# Design review: a nanobody against Bacillus subtilis H2HPP isomerase

The nanobody covers a largely hydrophobic stretch of β-strands and adjoining loops on the cupin type-2 domain of Bacillus subtilis H2HPP isomerase. The surface also offers backbone groups for hydrogen bonding, an arginine and a glutamate.

Target sequence: VPPHTNVEPHQHKEVQIGMVVSGELMMTVGDVTRKMTALESAYIAPPHVPHGARNDTDQEVIAIDI

Starting nanobody: EVQLVESGGGVVQPGGSLRLSCAASGFTIDDYLMSWVRQAPGKGPEWVSWIIAAVDYTFYADSVKGRFTISRDNSKNTLYLQMNSLRPEDTALYYCARDELYFPSFNPEYSSQGTLVTVSS

In silico complex, binder last:
Amino acid sequence: VPPHTNVEPHQHKEVQIGMVVSGELMMTVGDVTRKMTALESAYIAPPHVPHGARNDTDQEVIAIDI
Amino acid sequence: EVQLVESGGGVVQPGGSLRLSCAASGFTIDDYLMSWVRQAPGKGPEWVSWIIAAVDYTFYADSVKGRFTISRDNSKNTLYLQMNSLRPEDTALYYCARDELYFPSFNPEYSSQGTLVTVSS
Repeated sequence: VPPHTNVEPHQHKEVQIGMVVSGELMMTVGDVTRKMTALESAYIAPPHVPHGARNDTDQEVIAIDI
Repeated sequence: EVQLVESGGGVVQPGGSLRLSCAASGFTIDDYLMSWVRQAPGKGPEWVSWIIAAVDYTFYADSVKGRFTISRDNSKNTLYLQMNSLRPEDTALYYCARDELYFPSFNPEYSSQGTLVTVSS
């Protein structure tokens, strides 16, 4: 996720699980927003639950799906 | 005061079964993401399963899928992990944790002390 980037919320039937590997990302799942930092936690978006993200920092955020 | 107290660990032969319990107090488990985490000797923690009761969702690690089942009992405010077809590599300290909805963590603010499960012949 590039610096100062907003990833529009979306949803789908597949569950999505991800983790930040590098950087800090503001992640929103449903109506809950949390700052995610590298390798400390994951997010999980169950089927049909909206999720989006934003990188408010000056550095690229690297995240993976798991 | 928030507390999580686990039980049900022990020694079992390969192919056996155990049921772990995690009694919660100070909060209602249906309001949170509840998880089972294990840590094998000399290894880092591994998420085993999560339950998000508010949206009826459960998650299992690939290594336990089809063998373990997470569940809960609202009347007892208790989380369960039914472990079937146990293998030696399932040997670990198992603990339960409470996390905010949708955001499981390896360093949760609230977790139990852990119960040892040993799978050995």

Numbering runs sequentially along each chain and follows no antibody scheme. All structures and outcomes here are computed predictions, untested by experiment.

At the start, binder Y102, F103 and P104 in CDR3 lie along the target strand carrying A42 to I44, and binder E100 forms a salt bridge with target R34. Binder W47, W50, V55, Y57 and F59 cover a patch around target I17, A42, I44 and P46. Each candidate is built on and compared with the template, the best design so far, and all substitutions are in the binder.

## 1. S105N

S105 only grazes target E40 and S41. In terms of predicted binding, S105N is neither a gain nor a loss. The asparagine finds no lasting partner. Binder V55 gains target V49 while binder W47, W50 and Y57 shed contacts, apparently at little net cost.

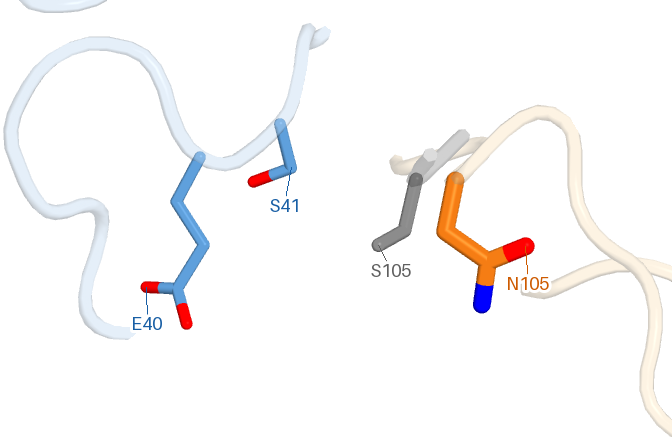
S105N beside target E40 and S41, with the old side chain gray, the new one orange and target residues blue. In every panel, a dashed line is a polar contact in that particular model; only those that persist from model to model count as bonds in the text.

## 2. Y102V and F106Y

Y102 rests against target V29, V32, P46 and V49 and shares a backbone hydrogen bond with I44, while F106 brushes target E40. The computed verdict on Y102V with F106Y is strongly detrimental. The binder has no reliable placement. Valine may be too short to span the tyrosine's patch, though F106Y could contribute.

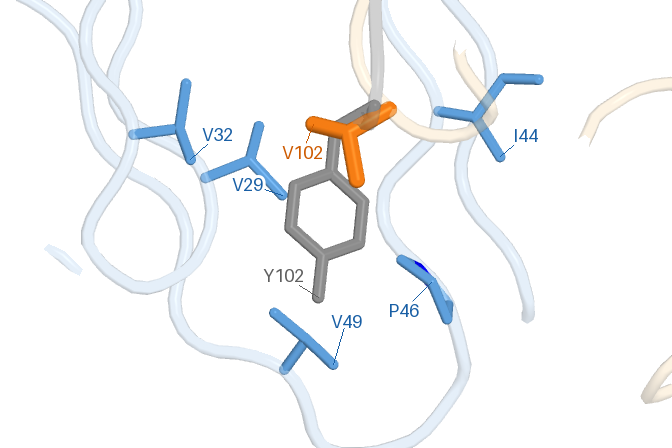
Y102V with target V29, V32, I44, P46 and V49.

## 3. Y102V and F103E

Next to Y102 and its patch, F103 nestles among target M27, V29, V32, R34, M36 and Y43. Y102V and F103E are evaluated together, and the prediction is highly unfavorable. No dependable complex emerges, plausibly because both rings are gone and a charge faces mostly nonpolar surroundings.

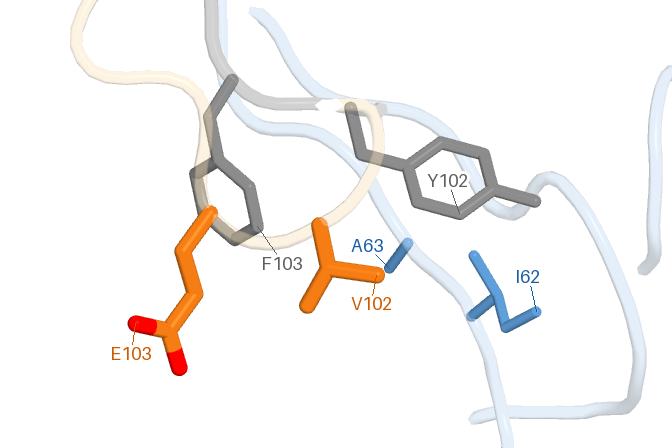
Y102V and F103E with target I62 and A63, the old binder laid onto the new pose.

## 4. Y102I

A single change, Y102I, replaces the ring lying on target V29, V32, P46 and V49. The predicted outcome for binding is a decline. The binder's position becomes uncertain, suggesting that hydrophobicity alone cannot replace tyrosine's reach and flat shape.

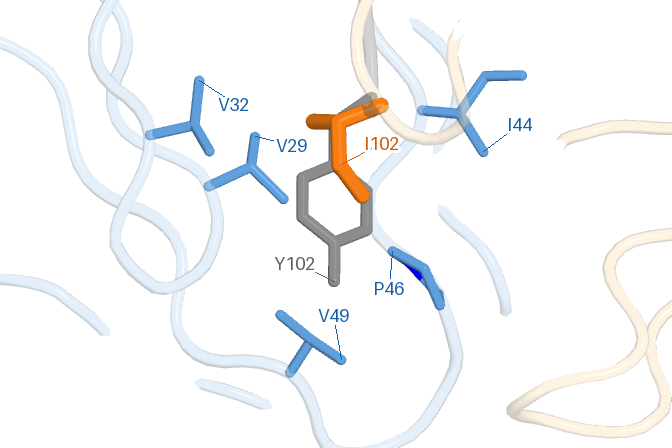
Y102I with target V29, V32, I44, P46 and V49.

## 5. P104N and F106R

P104 touches target A42 and hydrogen bonds with its backbone, while F106 skims target E40. Consider P104N with F106R, which is predicted to worsen binding greatly. No trustworthy contacts can be assigned. These polar replacements may suit the hydrophobic surface poorly, even with a glutamate near the arginine.

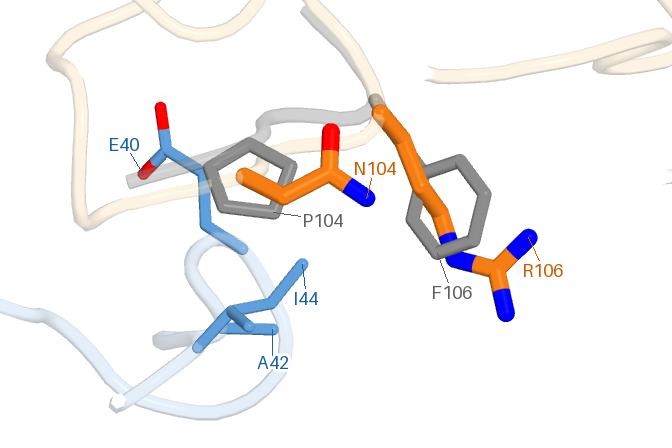
P104N and F106R with target E40, A42 and I44.

## 6. L101P

L101 makes only glancing contact with target V32. There is reason to expect that L101P makes binding slightly weaker. The docking becomes uncertain. Since leucine contributes little contact, the cost may come from proline constraining the backbone just before binder Y102.

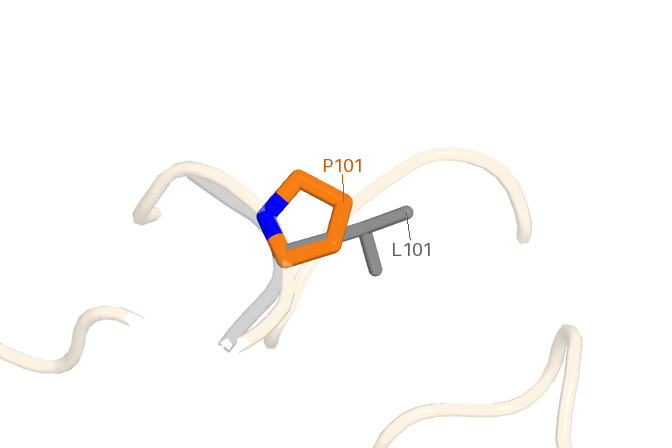
L101P, with no target residue close enough to be drawn.

## 7. Y102H

Y102H puts a smaller ring where tyrosine meets target V29, V32, P46 and V49. In terms of predicted binding, it is a step backward from the template. The complex is poorly defined, and histidine is probably too small or too polar for this patch.

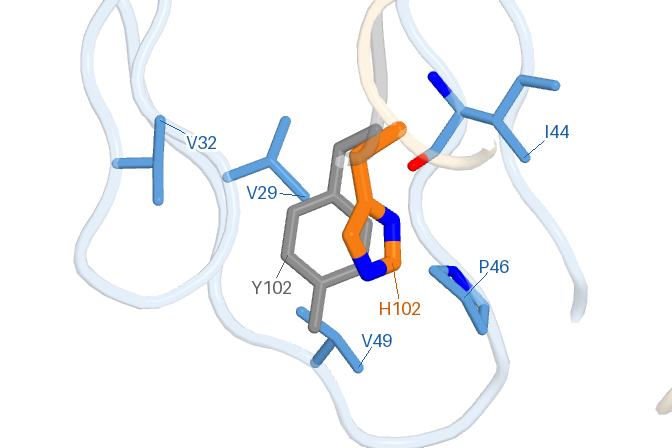
Y102H with target V29, V32, I44, P46 and V49.

## 8. V55L and Y102W

V55 and Y102 both touch target P46, the tyrosine also covering the nearby valines. The computed verdict on enlarging them with V55L and Y102W is detrimental. No convincing arrangement appears. Tryptophan may be too bulky here, but its effect cannot be separated from the leucine's.

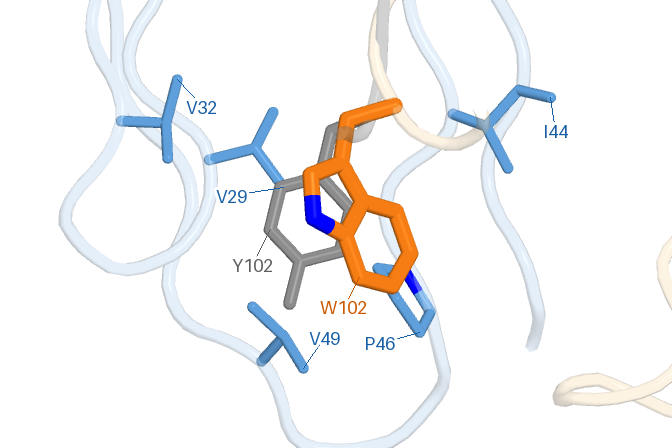
Y102W with target V29, V32, I44, P46 and V49.

## 9. F59V

F59 leans on target I17. F59V is evaluated for its effect on predicted binding, and the call is neutral. Valine just reaches target I44. The E100 salt bridge and some binder W47 and W50 contacts disappear, while binder L101, P104 and F106 gain target V32, Y43 and M19, respectively. These shifts may offset each other.

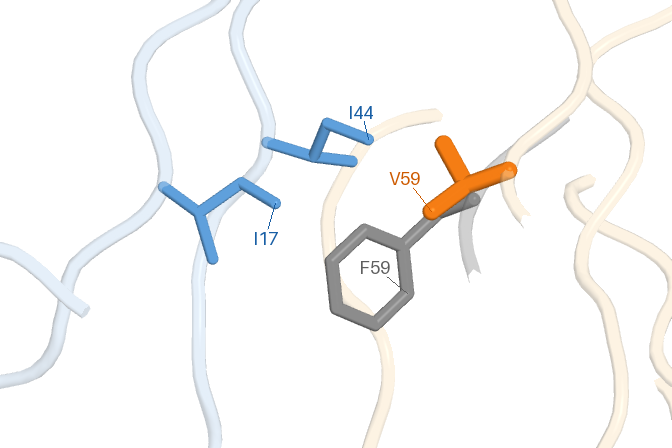
F59V with target I17 and I44.

## 10. Y102L and F103L

Y102L and F103L replace the rings that share target V29 and V32 and extend to P46 and Y43. The predicted outcome is a steep decline. The binder cannot be placed with confidence, perhaps because leucines fill less of this surface than the aromatic pair.

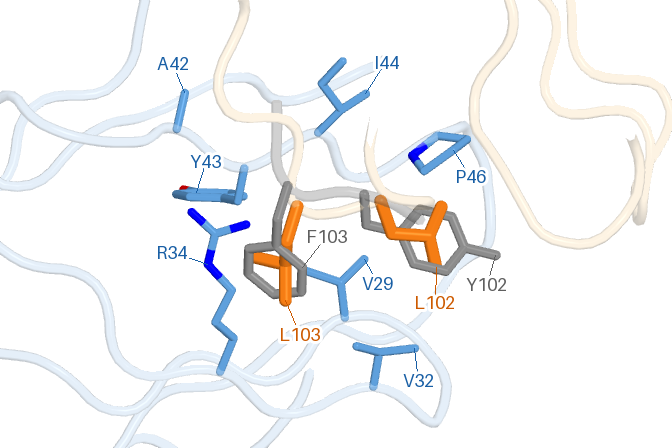
Y102L and F103L with target V29, V32, R34, A42, Y43, I44 and P46.

## 11. W50L and S105N

W50 lies against target I17 and I44, and S105 grazes target E40 and S41. Consider W50L with S105N, which is predicted to improve binding slightly. L50 keeps I44, N105 settles against S41, and binder F106 gains target M19 and E40. S105N alone is neutral in the first candidate, so the smaller residue at 50 may help CDR3 settle, alone or together with the asparagine. This candidate becomes the template.

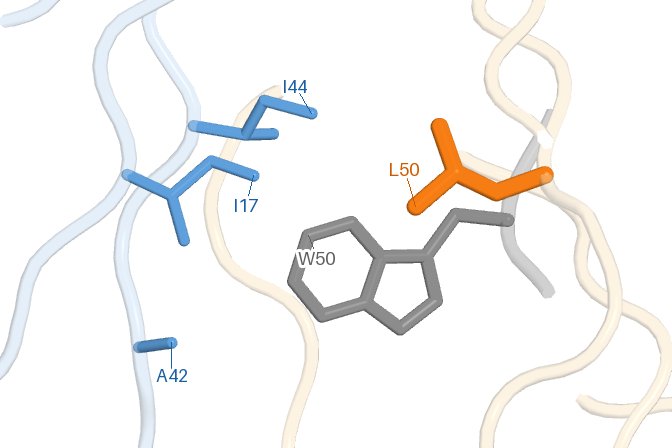
W50L with target I17, A42 and I44.

## 12. P104M and N105S

P104 holds target A42 through packing and a backbone hydrogen bond, and N105 rests on target S41. There is reason to expect that P104M with the reversion N105S makes binding much stronger.

M104 keeps both interactions with A42 and reaches target I44, S105 returns to light contact, and binder F106 adds target L39 and A42. A longer, flexible nonpolar side chain plausibly fits the strand better, although neither substitution is isolated on this template. Both carry forward, so the template now differs from the start by W50L and P104M.

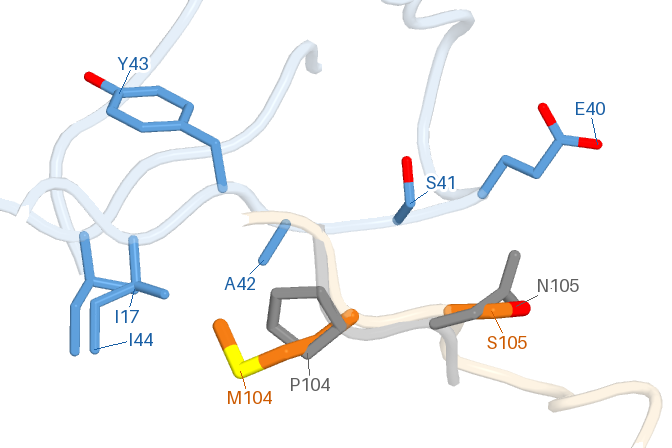
P104M and N105S with target I17, E40, S41, A42, Y43 and I44.

## 13. Y102L and S105Y

Y102 still covers the target's valine-rich patch, and S105 skims target E40 and S41. In terms of predicted binding, Y102L with S105Y is a large step backward. No clear binding mode remains. This fits the other replacements of Y102, though a bulky ring at 105 may add to the cost.

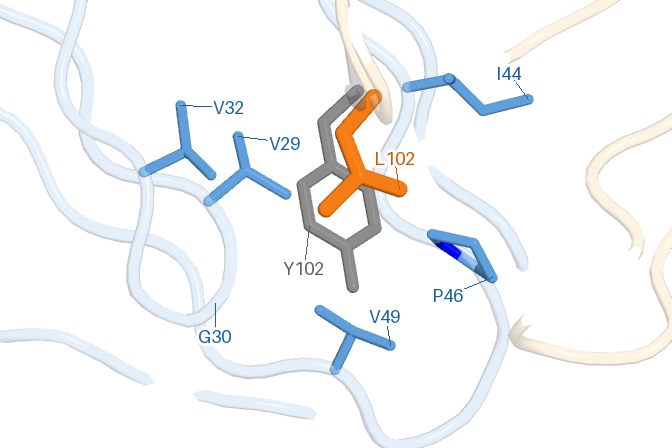
Y102L with target V29, G30, V32, I44, P46 and V49.

## 14. S105Q

S105 sits at the interface rim, lightly touching target E40 and S41. The computed verdict on S105Q is beneficial. Glutamine touches the same residues just as lightly, so its own contacts do not explain the gain. Relative to the template, binder W47 picks up target A42 and binder F103 picks up target V29, hinting at an indirect effect. S105Q joins the template.

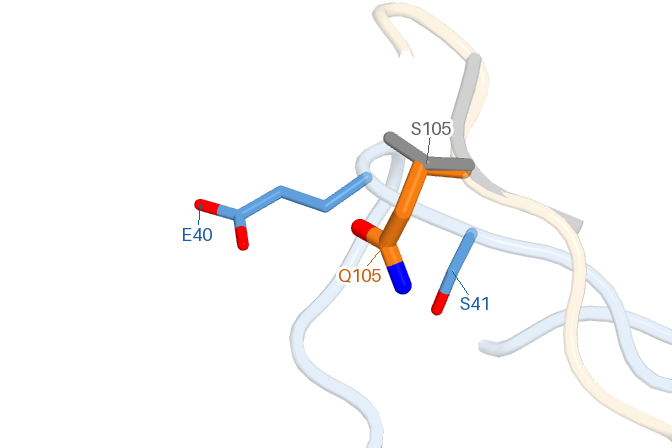
S105Q with target E40 and S41.

## 15. F103I and M104E

F103 occupies the cluster around target M27, M36 and Y43, while M104 lies along target A42, Y43 and I44. F103I and M104E are evaluated together, and the prediction is highly unfavorable. The binder's placement is unresolved. Losing the ring, putting a charge against nonpolar residues, or both could be responsible.

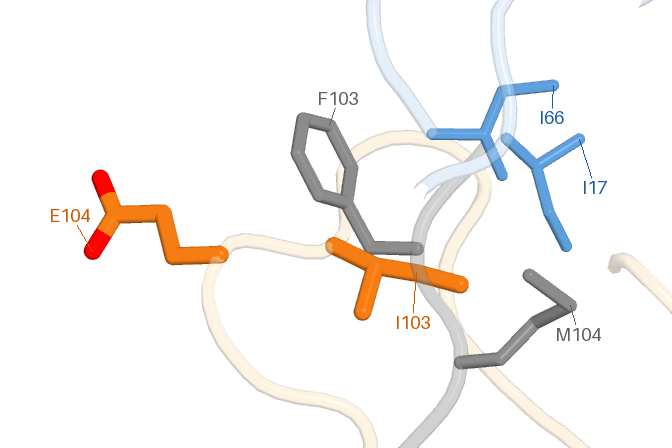
F103I and M104E with target I17 and I66, the old binder laid onto the new pose.

## 16. L50F

L50F puts a ring where leucine touches target I44. The predicted outcome for binding is essentially no change. F50 reaches both I17 and I44. Binder I52, V55 and Y57 gain contacts while W47, F59 and M104 each give some up, which looks like an even trade. The template keeps L50.

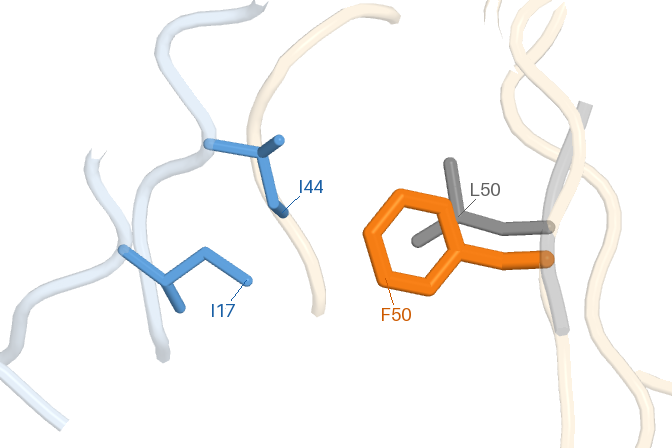
L50F with target I17 and I44.

## The best design

Candidate 14, carrying W50L, P104M and S105Q, is the best overall. It is predicted to bind far better than the starting nanobody, with a confidently modelled interface.

Final sequence: EVQLVESGGGVVQPGGSLRLSCAASGFTIDDYLMSWVRQAPGKGPEWVSLIIAAVDYTFYADSVKGRFTISRDNSKNTLYLQMNSLRPEDTALYYCARDELYFMQFNPEYSSQGTLVTVSS

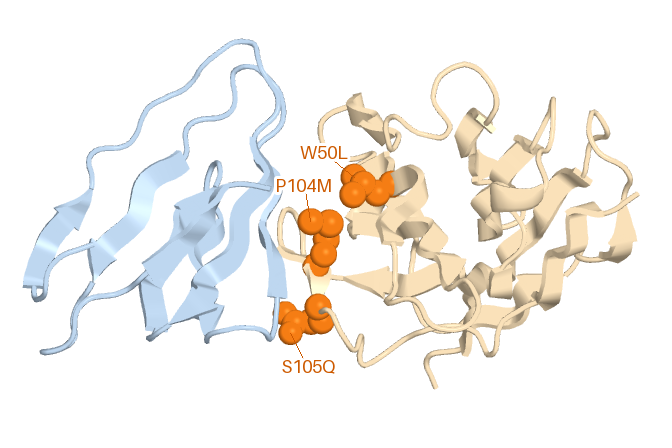
The whole final complex, with the target pale blue, the binder pale orange and the side chains that differ from the start as orange spheres.

## What this target wants from a binder

The predictions favor a CDR3 that pairs with the target's backbone while covering its hydrophobic side chains. Binder Y102, M104 and F106 form backbone hydrogen bonds with target I44, A42 and E40, respectively.

Tyrosine is favored at 102, over target V29, V32, P46 and V49, and every candidate replacing it fares worse. Phenylalanine suits 103, among target M27, M36 and Y43, although it is changed only in paired substitutions. The best design places a flexible, nonpolar methionine at 104 and glutamine at the rim position 105, with F106 spread over target M19 and L39 through A42.

Binder W47, L50, Y57, F59 and the E100 salt bridge surround this core. Position 50 accepts leucine or phenylalanine, and 59 tolerates valine in the starting design. The predictions argue against replacing the aromatic pair, mildly against proline at 101, and, on the evidence of paired substitutions only, against charged or strongly polar side chains at 103, 104 and 106.